User: The target is a J domain-containing protein from an Armatimonadota bacterium, possibly just one domain of it: MSTARRAYNLLRAYINREWERLESVFRADAERELEESLSPTAVPAPPQTSDQSERTDVETSEQERRLQEAYRVLGLNRDASLTDLKRAYRRLSERSRPTNFPDGSEERKRAARIHLKVQEAYDTLLPVLDARMRRFKSLDLD

The starting design is a 91-residue minibinder: SPRRERIVRRYARVRRDQFRRPDARLAGEEPDPETFRFMLRRLDIMEAYFGYILREPLGPDDPDPSAEEFARRHDTVRALKALLRAELARQ

Predicted complex (target, then binder):
Amino acid sequence: MSTARRAYNLLRAYINREWERLESVFRADAERELEESLSPTAVPAPPQTSDQSERTDVETSEQERRLQEAYRVLGLNRDASLTDLKRAYRRLSERSRPTNFPDGSEERKRAARIHLKVQEAYDTLLPVLDARMRRFKSLDLD
Amino acid sequence: SPRRERIVRRYARVRRDQFRRPDARLAGEEPDPETFRFMLRRLDIMEAYFGYILREPLGPDDPDPSAEEFARRHDTVRALKALLRAELARQ
């Protein structure tokens, strides 16, 4: 086997390994996008109502309530750092993992509900606390 | 997030292409231009994702440890794209 072929095989193996890691991150979103491409009769979401300005104010208040609930679920105050967010999420997500509890138990059912709330709280706070994501978006000017 | 949505759409297109091809050439031994183009499409998505995830520390005193890992992966993907593009141009 030539040196060039051996180098190609190593590169291919590296690329495939990295691709497999990435695939798990995008699987749900990409499968939704793929299904929409293969189903041209899919019903689109209806347009928003004509009360846009009032909905904007209501959406802002609802987002504030979601933020308050997310801080409460993760046990964080409003001064929490991104590091605090990641630490709280890791700890609470592990403690609430349903597989830590017996099948069919009430503890497992309660853990599953808590686990979902912890994940939702993290997804709500991450973009707010991740200043790097804000800088990343501003650097990606199309 | 428009950039993330663009990355997801590109990933979905490449994934559809994988389903349409029985890919003996990606598992095979002989590189060819189509195989290089497919690998470049995957590398494009990886580069966009690592660049999206790459984060600056929130403060000067405590950088995110994962930022160094994603920076190395981002640089590696960019280098591999350059290598594969040069090889494709020779063919």
């Amino acid at each position: 086997m030539s040196t060039a072929r051996r180098a190609y095989n190593l590169l291919r193996a590296y690329i495939n390994r990295e691709w497999e890691r990435l695939e798990s991150v995008f699987r749900a979103d990409a499968e939704r996008e793929l299904e929409e491409s293969l189903s041209p009769t899919a019903v689109p979401a209806p347009p928003q109502t004509s009360d846009q300005s009032e909905r904007t104010d209501v959406e802002t208040s609802e987002q504030e309530r979601r933020l308050q609930e997310a801080y409460r679920v993760l046990g964080l105050n409003r001064d929490a750092s991104l590091t605090d967010l990641k630490r709280a999420y890791r700890r609470l997500s592990e403690r609430s993992r349903p597989t830590n509890f017996p099948d069919g138990s009430e503890e497992r059912k309660r853990a599953a509900r808590i686990h979902l709330k912890v994940q939702e709280a993290y997804d709500t706070l991450l973009p707010v606390l991740d200043a790097r994501m804000r800088r990343f978006k501003s650097l990606d000017l199309d | 997030s428009p950039r993330r949505e663009r990355i997801v759409r590109r990933y979905a297109r490449v994934r559809r292409d994988q389903f349409r091809r029985p890919d003996a050439r990606l598992a095979g031994e002989e590189p060819d231009p189509e195989t290089f183009r497919f690998m470049l499409r995957r590398l494009d998505i990886m580069e966009a994702y690592f660049g999206y995830i790459l984060r600056e520390p929130l403060g000067p005193d405590d950088p995110d440890p994962s930022a160094e890992e994603f920076a190395r992966r981002h640089d590696t993907v960019r280098a591999l794209k350059a290598l594969l593009r040069a090889e494709l141009a020779r063919q």

How does it sit?

Advisor: Its three helices lie along a long helical stretch of the target. Binder helix 1 covers target Trp19 and Phe26, with salt bridges from Arg4 to target Asp29 and from Arg15 to target Glu23. Helix 2 runs past target Tyr8, Ile15, Trp19 and Leu22, while helix 3 reaches target Leu11 and Tyr14.

Every structure and effect here is computed, and none is confirmed by experiment. Each candidate adds substitutions to the incumbent, the best binder so far, and is compared with it.

User: What does p.Val8Arg + p.Tyr11Phe + p.Arg15Lys + p.Arg42Lys do?

Advisor: The predicted effect is positive, and this becomes the incumbent. Binder Phe11, lacking tyrosine's hydroxyl, trades target Ala30 for Leu22, plausibly suiting that nonpolar patch. Lys42 gives up a hydrogen bond to target Asn16 but touches Ile15. Arg8 stays on target Phe26, and Lys15 still pairs with target Glu23. The pose shifts, joining binder Asp75 to target Arg97. No single substitution can be credited.

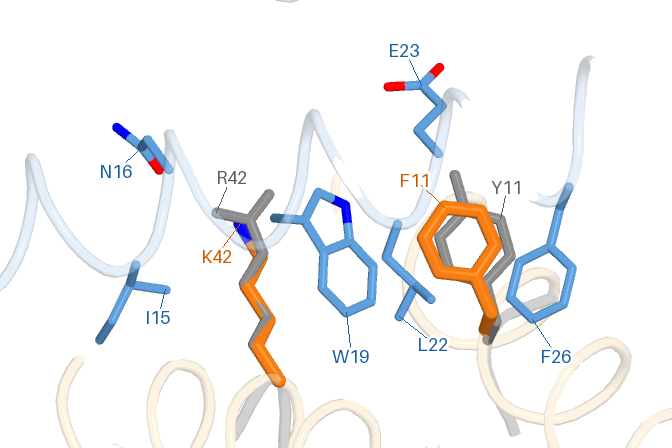
p.Tyr11Phe and p.Arg42Lys near target Ile15, Asn16, Trp19 and Leu22, with old side chains gray, new ones orange and target residues blue. Each close-up shows one of several predicted models, with close polar atoms joined by dashes; the discussion ignores those that don't recur across predictions.

User: And p.Phe50Lys + p.Glu69Gln?

Advisor: The predicted effect is strongly negative, with no reliable pose. Binder Phe50 in helix 2 only grazes target Glu18, as Glu69 in helix 3 does target Leu126. Such light contacts explain little, though the ring may support the binder's own fold.

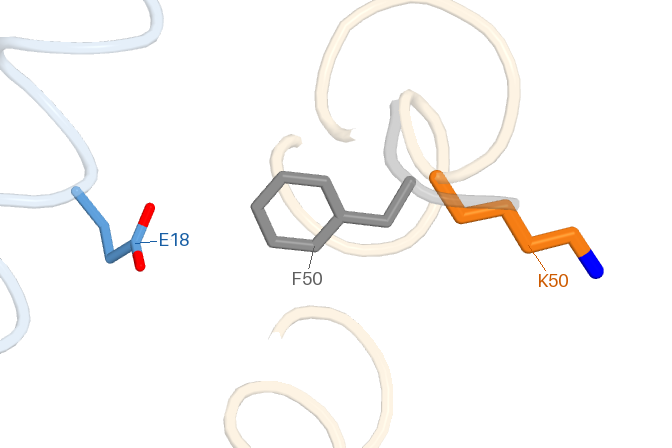
p.Phe50Lys beside target Glu18, overlaid on the earlier pose.

User: How about p.Ile45Leu + p.Phe50Leu?

Advisor: This has a large negative predicted effect, and the placement becomes uncertain. In the incumbent, Ile45 rests against target Trp19. Both replacements are hydrophobic, which suggests that shape matters at one or both of these helix 2 positions.

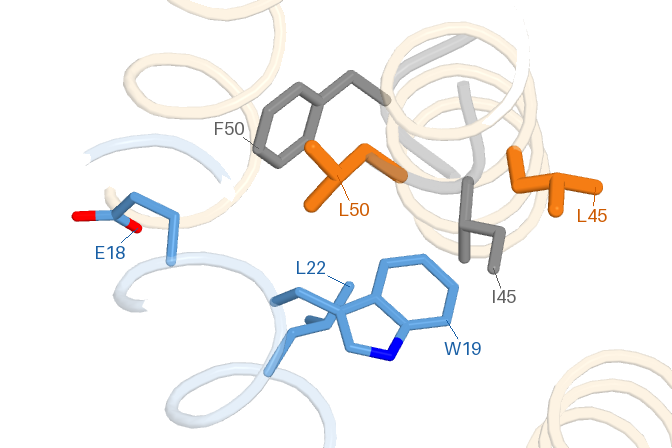
p.Ile45Leu and p.Phe50Leu with target Glu18, Trp19 and Leu22.

User: What about p.Arg4Tyr + p.Phe11Met + p.Val14Thr + p.Phe50Glu?

Advisor: The predicted effect is sharply negative, leaving no dependable complex. The candidate removes binder Arg4's charge opposite target Asp29, swaps the ring lying between target Trp19 and Phe26 for a flexible chain, and adds a hydroxyl beside that tryptophan. Binder Phe50 also changes, so the cause is unresolved.

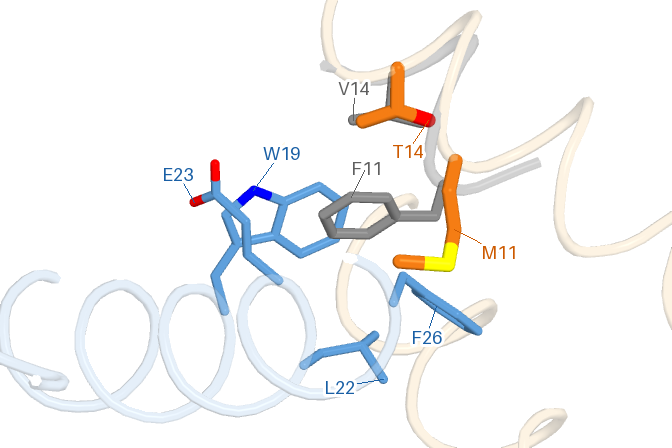
p.Phe11Met and p.Val14Thr near target Trp19, Leu22 and Phe26, overlaid on the earlier pose.

User: What comes of p.Arg8Tyr + p.Val14Ile + p.Asp61Ser + p.Glu68Ala?

Advisor: A negative predicted effect. Binder Tyr8 and Ile14 keep their predecessors' target partners, Phe26 and Trp19. However, Ser61 makes a hydrogen bond to target Arg32 in place of a salt bridge, and Ala68 cannot pair with target Arg90. The shifted pose also separates binder Asp75 from target Arg97, so lost charge pairing may contribute.

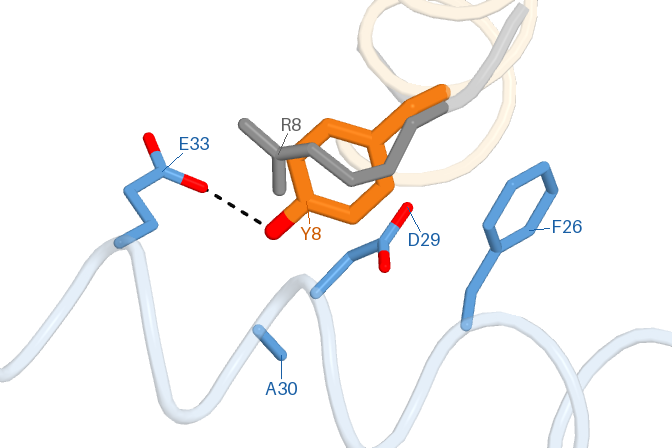
p.Arg8Tyr with target Phe26, Asp29, Ala30 and Glu33.

User: And p.Glu29Asp + p.Met46Leu + p.Phe50Leu + p.Asp75Gly?

Advisor: Here the predicted effect is strongly negative. The binder's loop acid at 29 switches from target Arg5 to Arg12, and Leu46 trades target Ile15 for Leu22. Leu50 has no lasting contact, while Gly75 loses target Arg97 and may loosen helix 3. As the pose moves, binder Arg4 and Lys15 lose their salt bridges too.

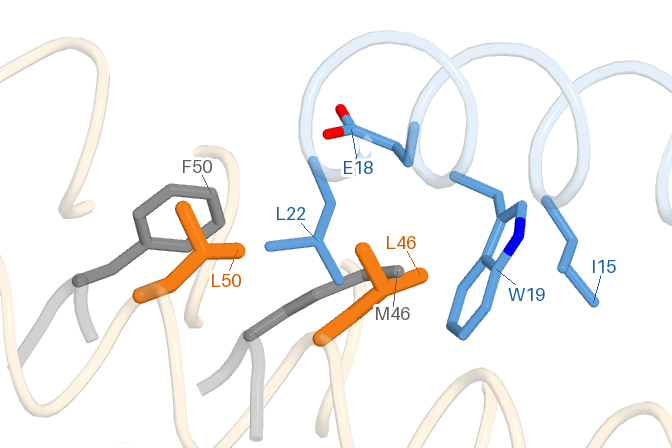
p.Met46Leu and p.Phe50Leu near target Ile15, Glu18, Trp19 and Leu22.

User: What about just p.Phe50Leu + p.Asp75Gly?

Advisor: The predicted effect is again large and negative, this time without a trustworthy pose. Removing the binder's ring near target Glu18 and its acid facing target Arg97 is enough. Every candidate replacing Phe50 fares badly, which casts suspicion on that change, but it never occurs alone.

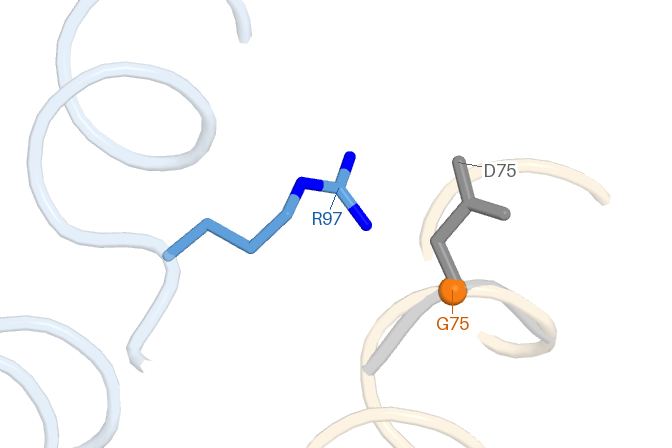
p.Asp75Gly opposite target Arg97, overlaid on the earlier pose.

User: How does p.Arg8Leu + p.Pro31Ile fare?

Advisor: Its predicted effect is negative. Binder Leu8 loses the contact arginine makes with target Phe26, perhaps through shorter reach. Ile31 still touches target Tyr8, although losing proline may relax the loop. The binder shifts, and its Asp75 parts from target Arg97.

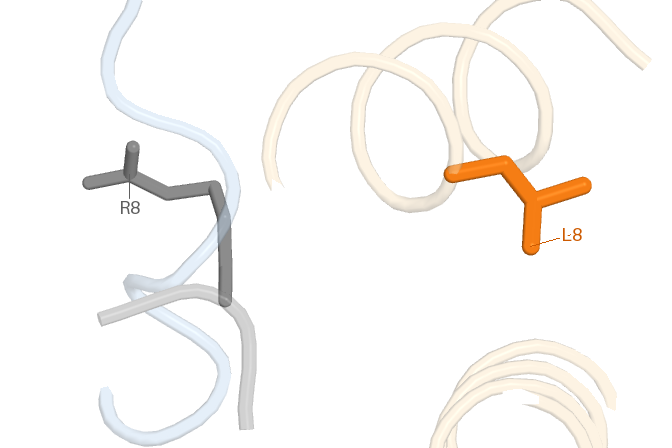
p.Arg8Leu, with no target residue near enough to draw.

User: What of p.Ile7Met + p.Leu43Asn + p.Val77Thr + p.Leu80Trp?

Advisor: The predicted effect is heavily negative, and no convincing pose emerges. Binder Ile7 and Val77 only brush the target, but Leu43 meets target Ile15, and Leu80 sits against target Leu11, Tyr14 and Leu116. A polar amide and a bulky indole may each fit this hydrophobic surface poorly.

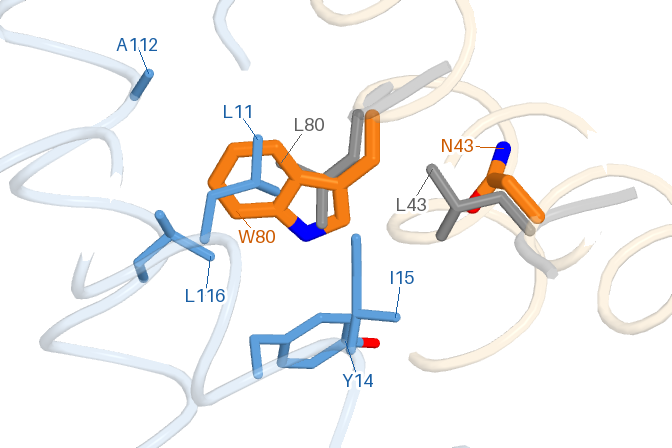
p.Leu80Trp and p.Leu43Asn near target Leu11, Tyr14, Ile15 and Leu116, overlaid on the earlier pose.

User: And p.Thr76Gln + p.Leu83Glu?

Advisor: A large negative effect is predicted, with the binder's position unresolved. Its Thr76 lies against target Tyr14 and hydrogen-bonds to target Gln119, a fit that longer glutamine might disrupt. Binder Leu83 skims target Arg108 and Ala112, and glutamate there could be costly if partly buried.

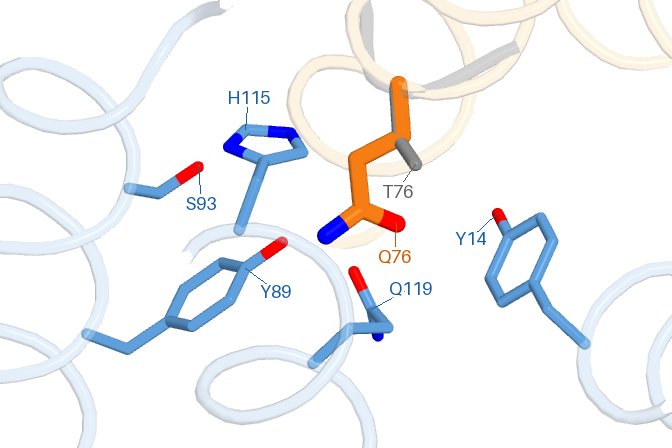
p.Thr76Gln among target Tyr14, His115 and Gln119, overlaid on the earlier pose.

User: What happens with p.Glu29Tyr + p.Thr76Ser?

Advisor: The predicted effect is strongly negative, and the complex is again uncertain. Tyrosine cannot reproduce the salt bridge from binder Glu29 to target Arg5. Serine keeps threonine's hydroxyl but lacks its methyl group, possibly thinning the contact with target Tyr14. Either could be responsible.

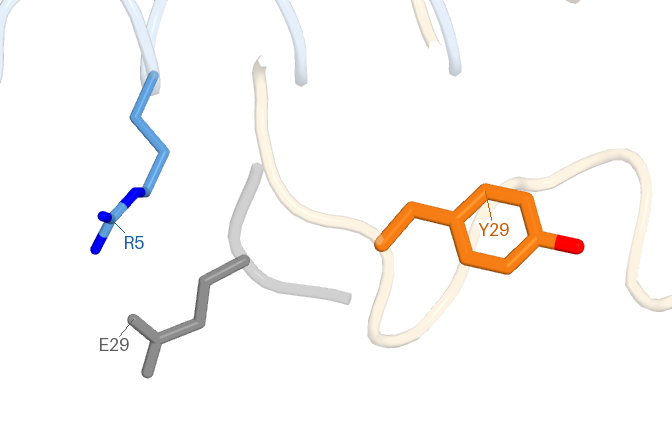
p.Glu29Tyr beside target Arg5, overlaid on the earlier pose.

User: How about p.Phe11Val + p.Asp61Ser + p.Glu68Arg + p.Arg72Gln?

Advisor: The predicted effect is roughly neutral, so the incumbent stays. Binder Val11 still reaches target Trp19, Leu22 and Phe26, suggesting a ring is optional. Ser61 moves from target Arg32 to Asp29, while Arg68 and Gln72 lose their target contacts. The shifted binder drops the Lys15 and Asp75 salt bridges, perhaps compensating with added packing on target Phe26 and a bridge from Glu69 to target Arg21.

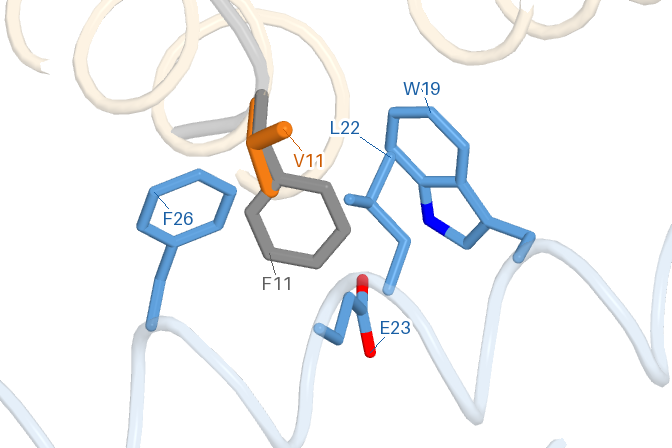
p.Phe11Val with target Trp19, Leu22, Glu23 and Phe26.

User: And p.Lys15Arg + p.Glu29Asp?

Advisor: Both charges are conserved, yet the predicted effect is negative. Binder Arg15 still pairs with target Glu23, but the shorter Asp29 holds target Arg5 through a backbone hydrogen bond instead of a salt bridge. Binder Glu5 also approaches target Glu33, a possible source of repulsion.

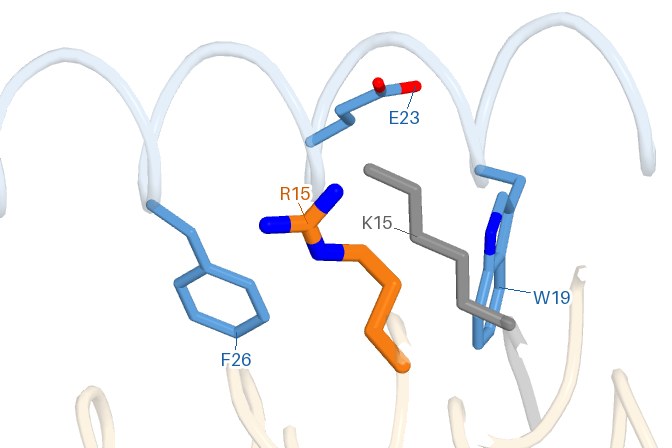
p.Lys15Arg near target Trp19, Glu23 and Phe26.

User: What does p.Glu30Gln + p.Leu84Val do?

Advisor: Its predicted effect is strongly positive, making it the new incumbent. In the binder's loop, Gln30 grazes target Arg5, where glutamate has no stable partner. The smaller Val84 in helix 3 keeps leucine's contact with target Leu11. The pose adjusts, bringing binder Ile7 onto target Phe26 and Arg8 onto target Ala30, while Val14 leaves target Trp19. These modest changes do not clearly explain so large a gain.

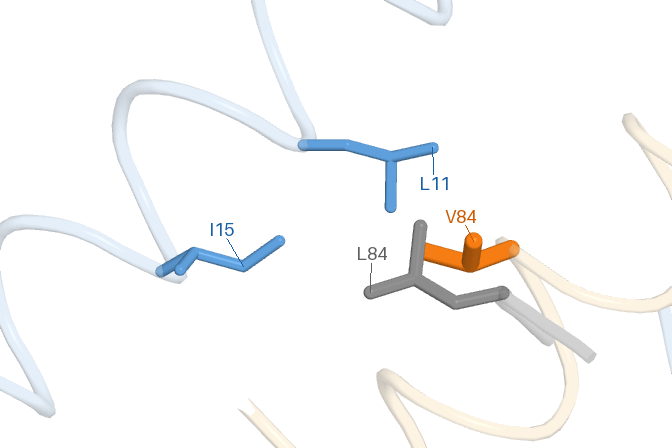
p.Leu84Val beside target Leu11 and Ile15.

User: From there, what about p.Lys15Asn + p.Leu43Phe?

Advisor: The predicted effect is very negative. Binder Asn15 hydrogen-bonds to target Trp19 but forfeits the salt bridge with target Glu23. Phe43 spreads from target Ile15 onto Leu11 and Tyr14, and its bulk may drive the accompanying shift, which pulls binder Phe19 off target Trp19.

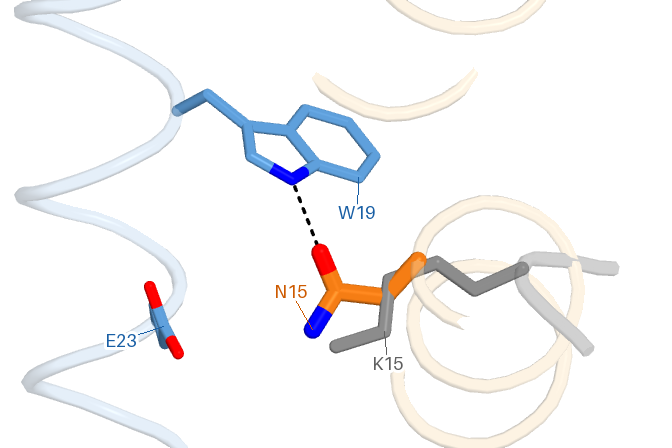
p.Lys15Asn with target Trp19 and Glu23.

User: And p.Met39Leu + p.Ile45Val + p.Met46Glu + p.Ile53Leu?

Advisor: The predicted effect is severely negative, with no credible pose. All belong to the contact face of binder helix 2: Met39 spans target Tyr8 to Ile15, Ile45 meets target Trp19, and Ile53 meets target Phe26. Glu46 is a plausible culprit, placing an acid near target Glu18 and Leu22, but it is not isolated.

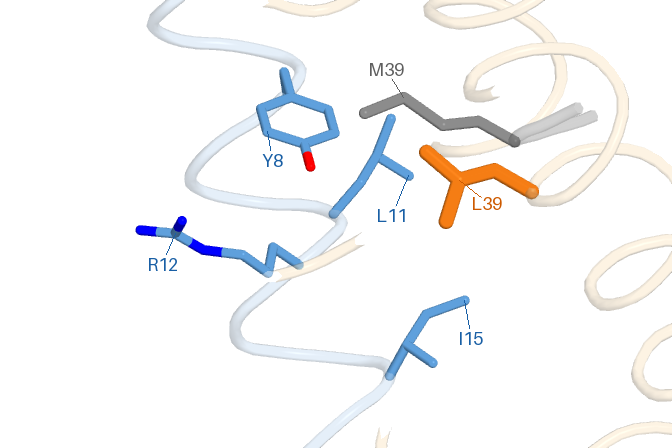
p.Met39Leu among target Tyr8, Leu11, Arg12 and Ile15.

User: How does p.Arg4Tyr + p.Met46Leu turn out?

Advisor: It has a negative predicted effect. Binder Tyr4 touches target Phe26 but replaces the salt bridge to target Asp29 with a hydrogen bond. Leu46 keeps methionine's target partners, Glu18, Trp19 and Leu22. Binder Lys15 and Phe19 slip off target Trp19, so the lost charge or altered seating could matter.

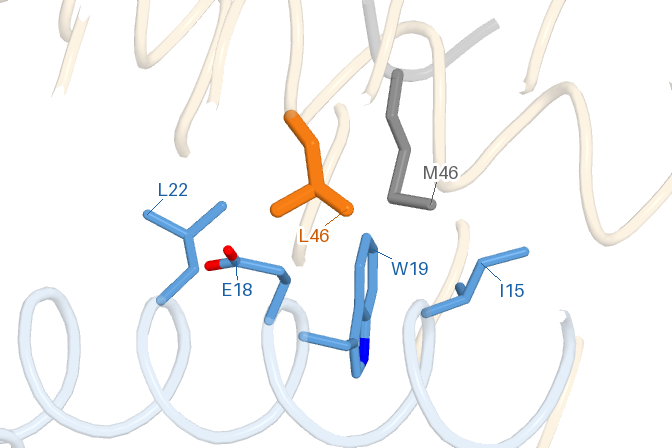
p.Met46Leu near target Ile15, Glu18, Trp19 and Leu22.

User: What about p.Phe19Leu + p.Lys42Arg + p.Ala79Glu + p.Leu80Trp?

Advisor: The predicted effect is large and negative. Binder Leu19 loses target Trp19, although Arg42 gains a hydrogen bond to target Asn16. Glu79 abandons alanine's contacts with target Ala112, His115 and Leu116, and Trp80 moves from target Ile15 and Leu116 toward Leu10 and Leu11. The larger side chains may not fit between these target helices.

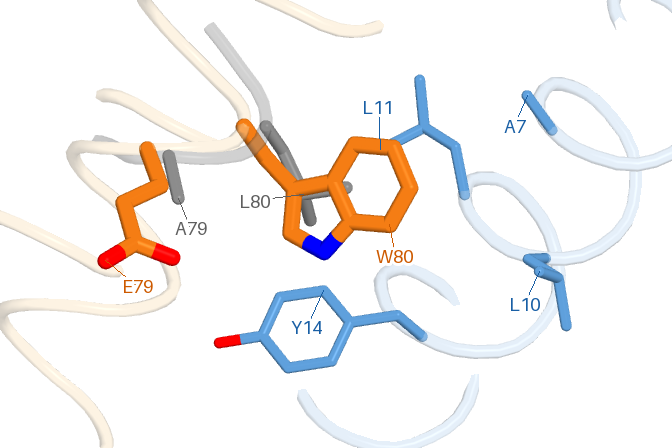
p.Leu80Trp and p.Ala79Glu with target Ala7, Leu10, Leu11 and Tyr14.

User: And p.Ile7Ser + p.Met39Gln?

Advisor: The predicted effect is negative. Binder Ser7 no longer reaches target Phe26, and Gln39 keeps target Ile15 but loses Tyr8, Leu11 and Arg12. Both put polar groups in place of hydrophobic packing, a likely cost. Binder Arg4 also loses its bridge to target Asp29.

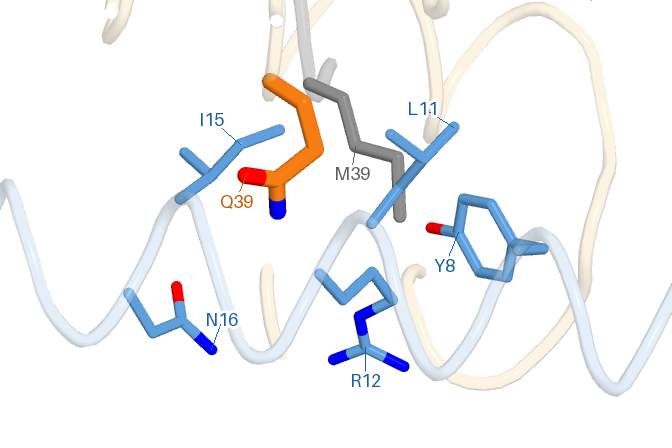
p.Met39Gln near target Tyr8, Leu11, Arg12 and Ile15.

User: Which design is best overall?

Advisor: The one carrying p.Val8Arg + p.Tyr11Phe + p.Arg15Lys + p.Glu30Gln + p.Arg42Lys + p.Leu84Val. Its predicted effect relative to the start is strongly positive, and its interface is modelled with confidence.

Its sequence is: SPRRERIRRRFARVKRDQFRRPDARLAGEQPDPETFRFMLRKLDIMEAYFGYILREPLGPDDPDPSAEEFARRHDTVRALKALVRAELARQ

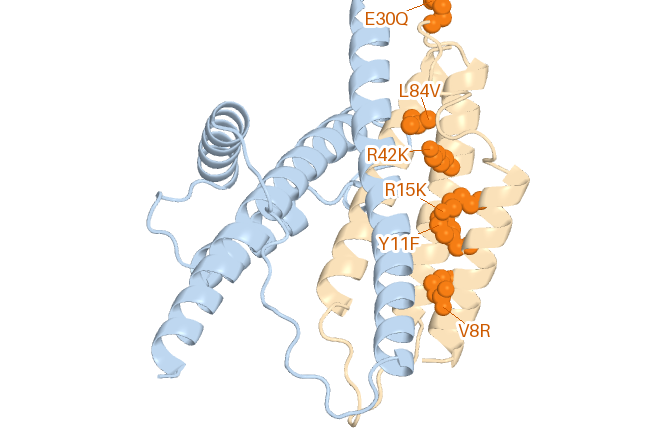
The final complex, with the target pale blue, the binder pale orange and side chains differing from the start as orange spheres.

User: What does this target want from a binder?

Advisor: The predictions favor hydrophobic coverage from target Tyr8 to Phe26. Binder Met39 and Leu43 meet target Ile15; Phe11, Phe19, Ile45 and Met46 surround target Trp19; and Ile7 and Ile53 cover target Phe26. Position 11 appears to accept valine, whereas Phe50, finally against target Leu22, seems best kept. Helix 3 favors compact side chains: Thr76, Ala79, Leu80 and Val84.

Around that core, the predictions favor binder Arg4, Arg8 and Lys15 opposite target Asp29, Glu33 and Glu23, binder Asp75 opposite target Arg97, and binder Glu29 and Gln30 in the loop near target Arg5. They disfavor polar replacements at binder positions 7, 39, 43 and 46, and extra bulk at 79 and 80. Because substitutions always come in groups, each single-position preference remains an inference.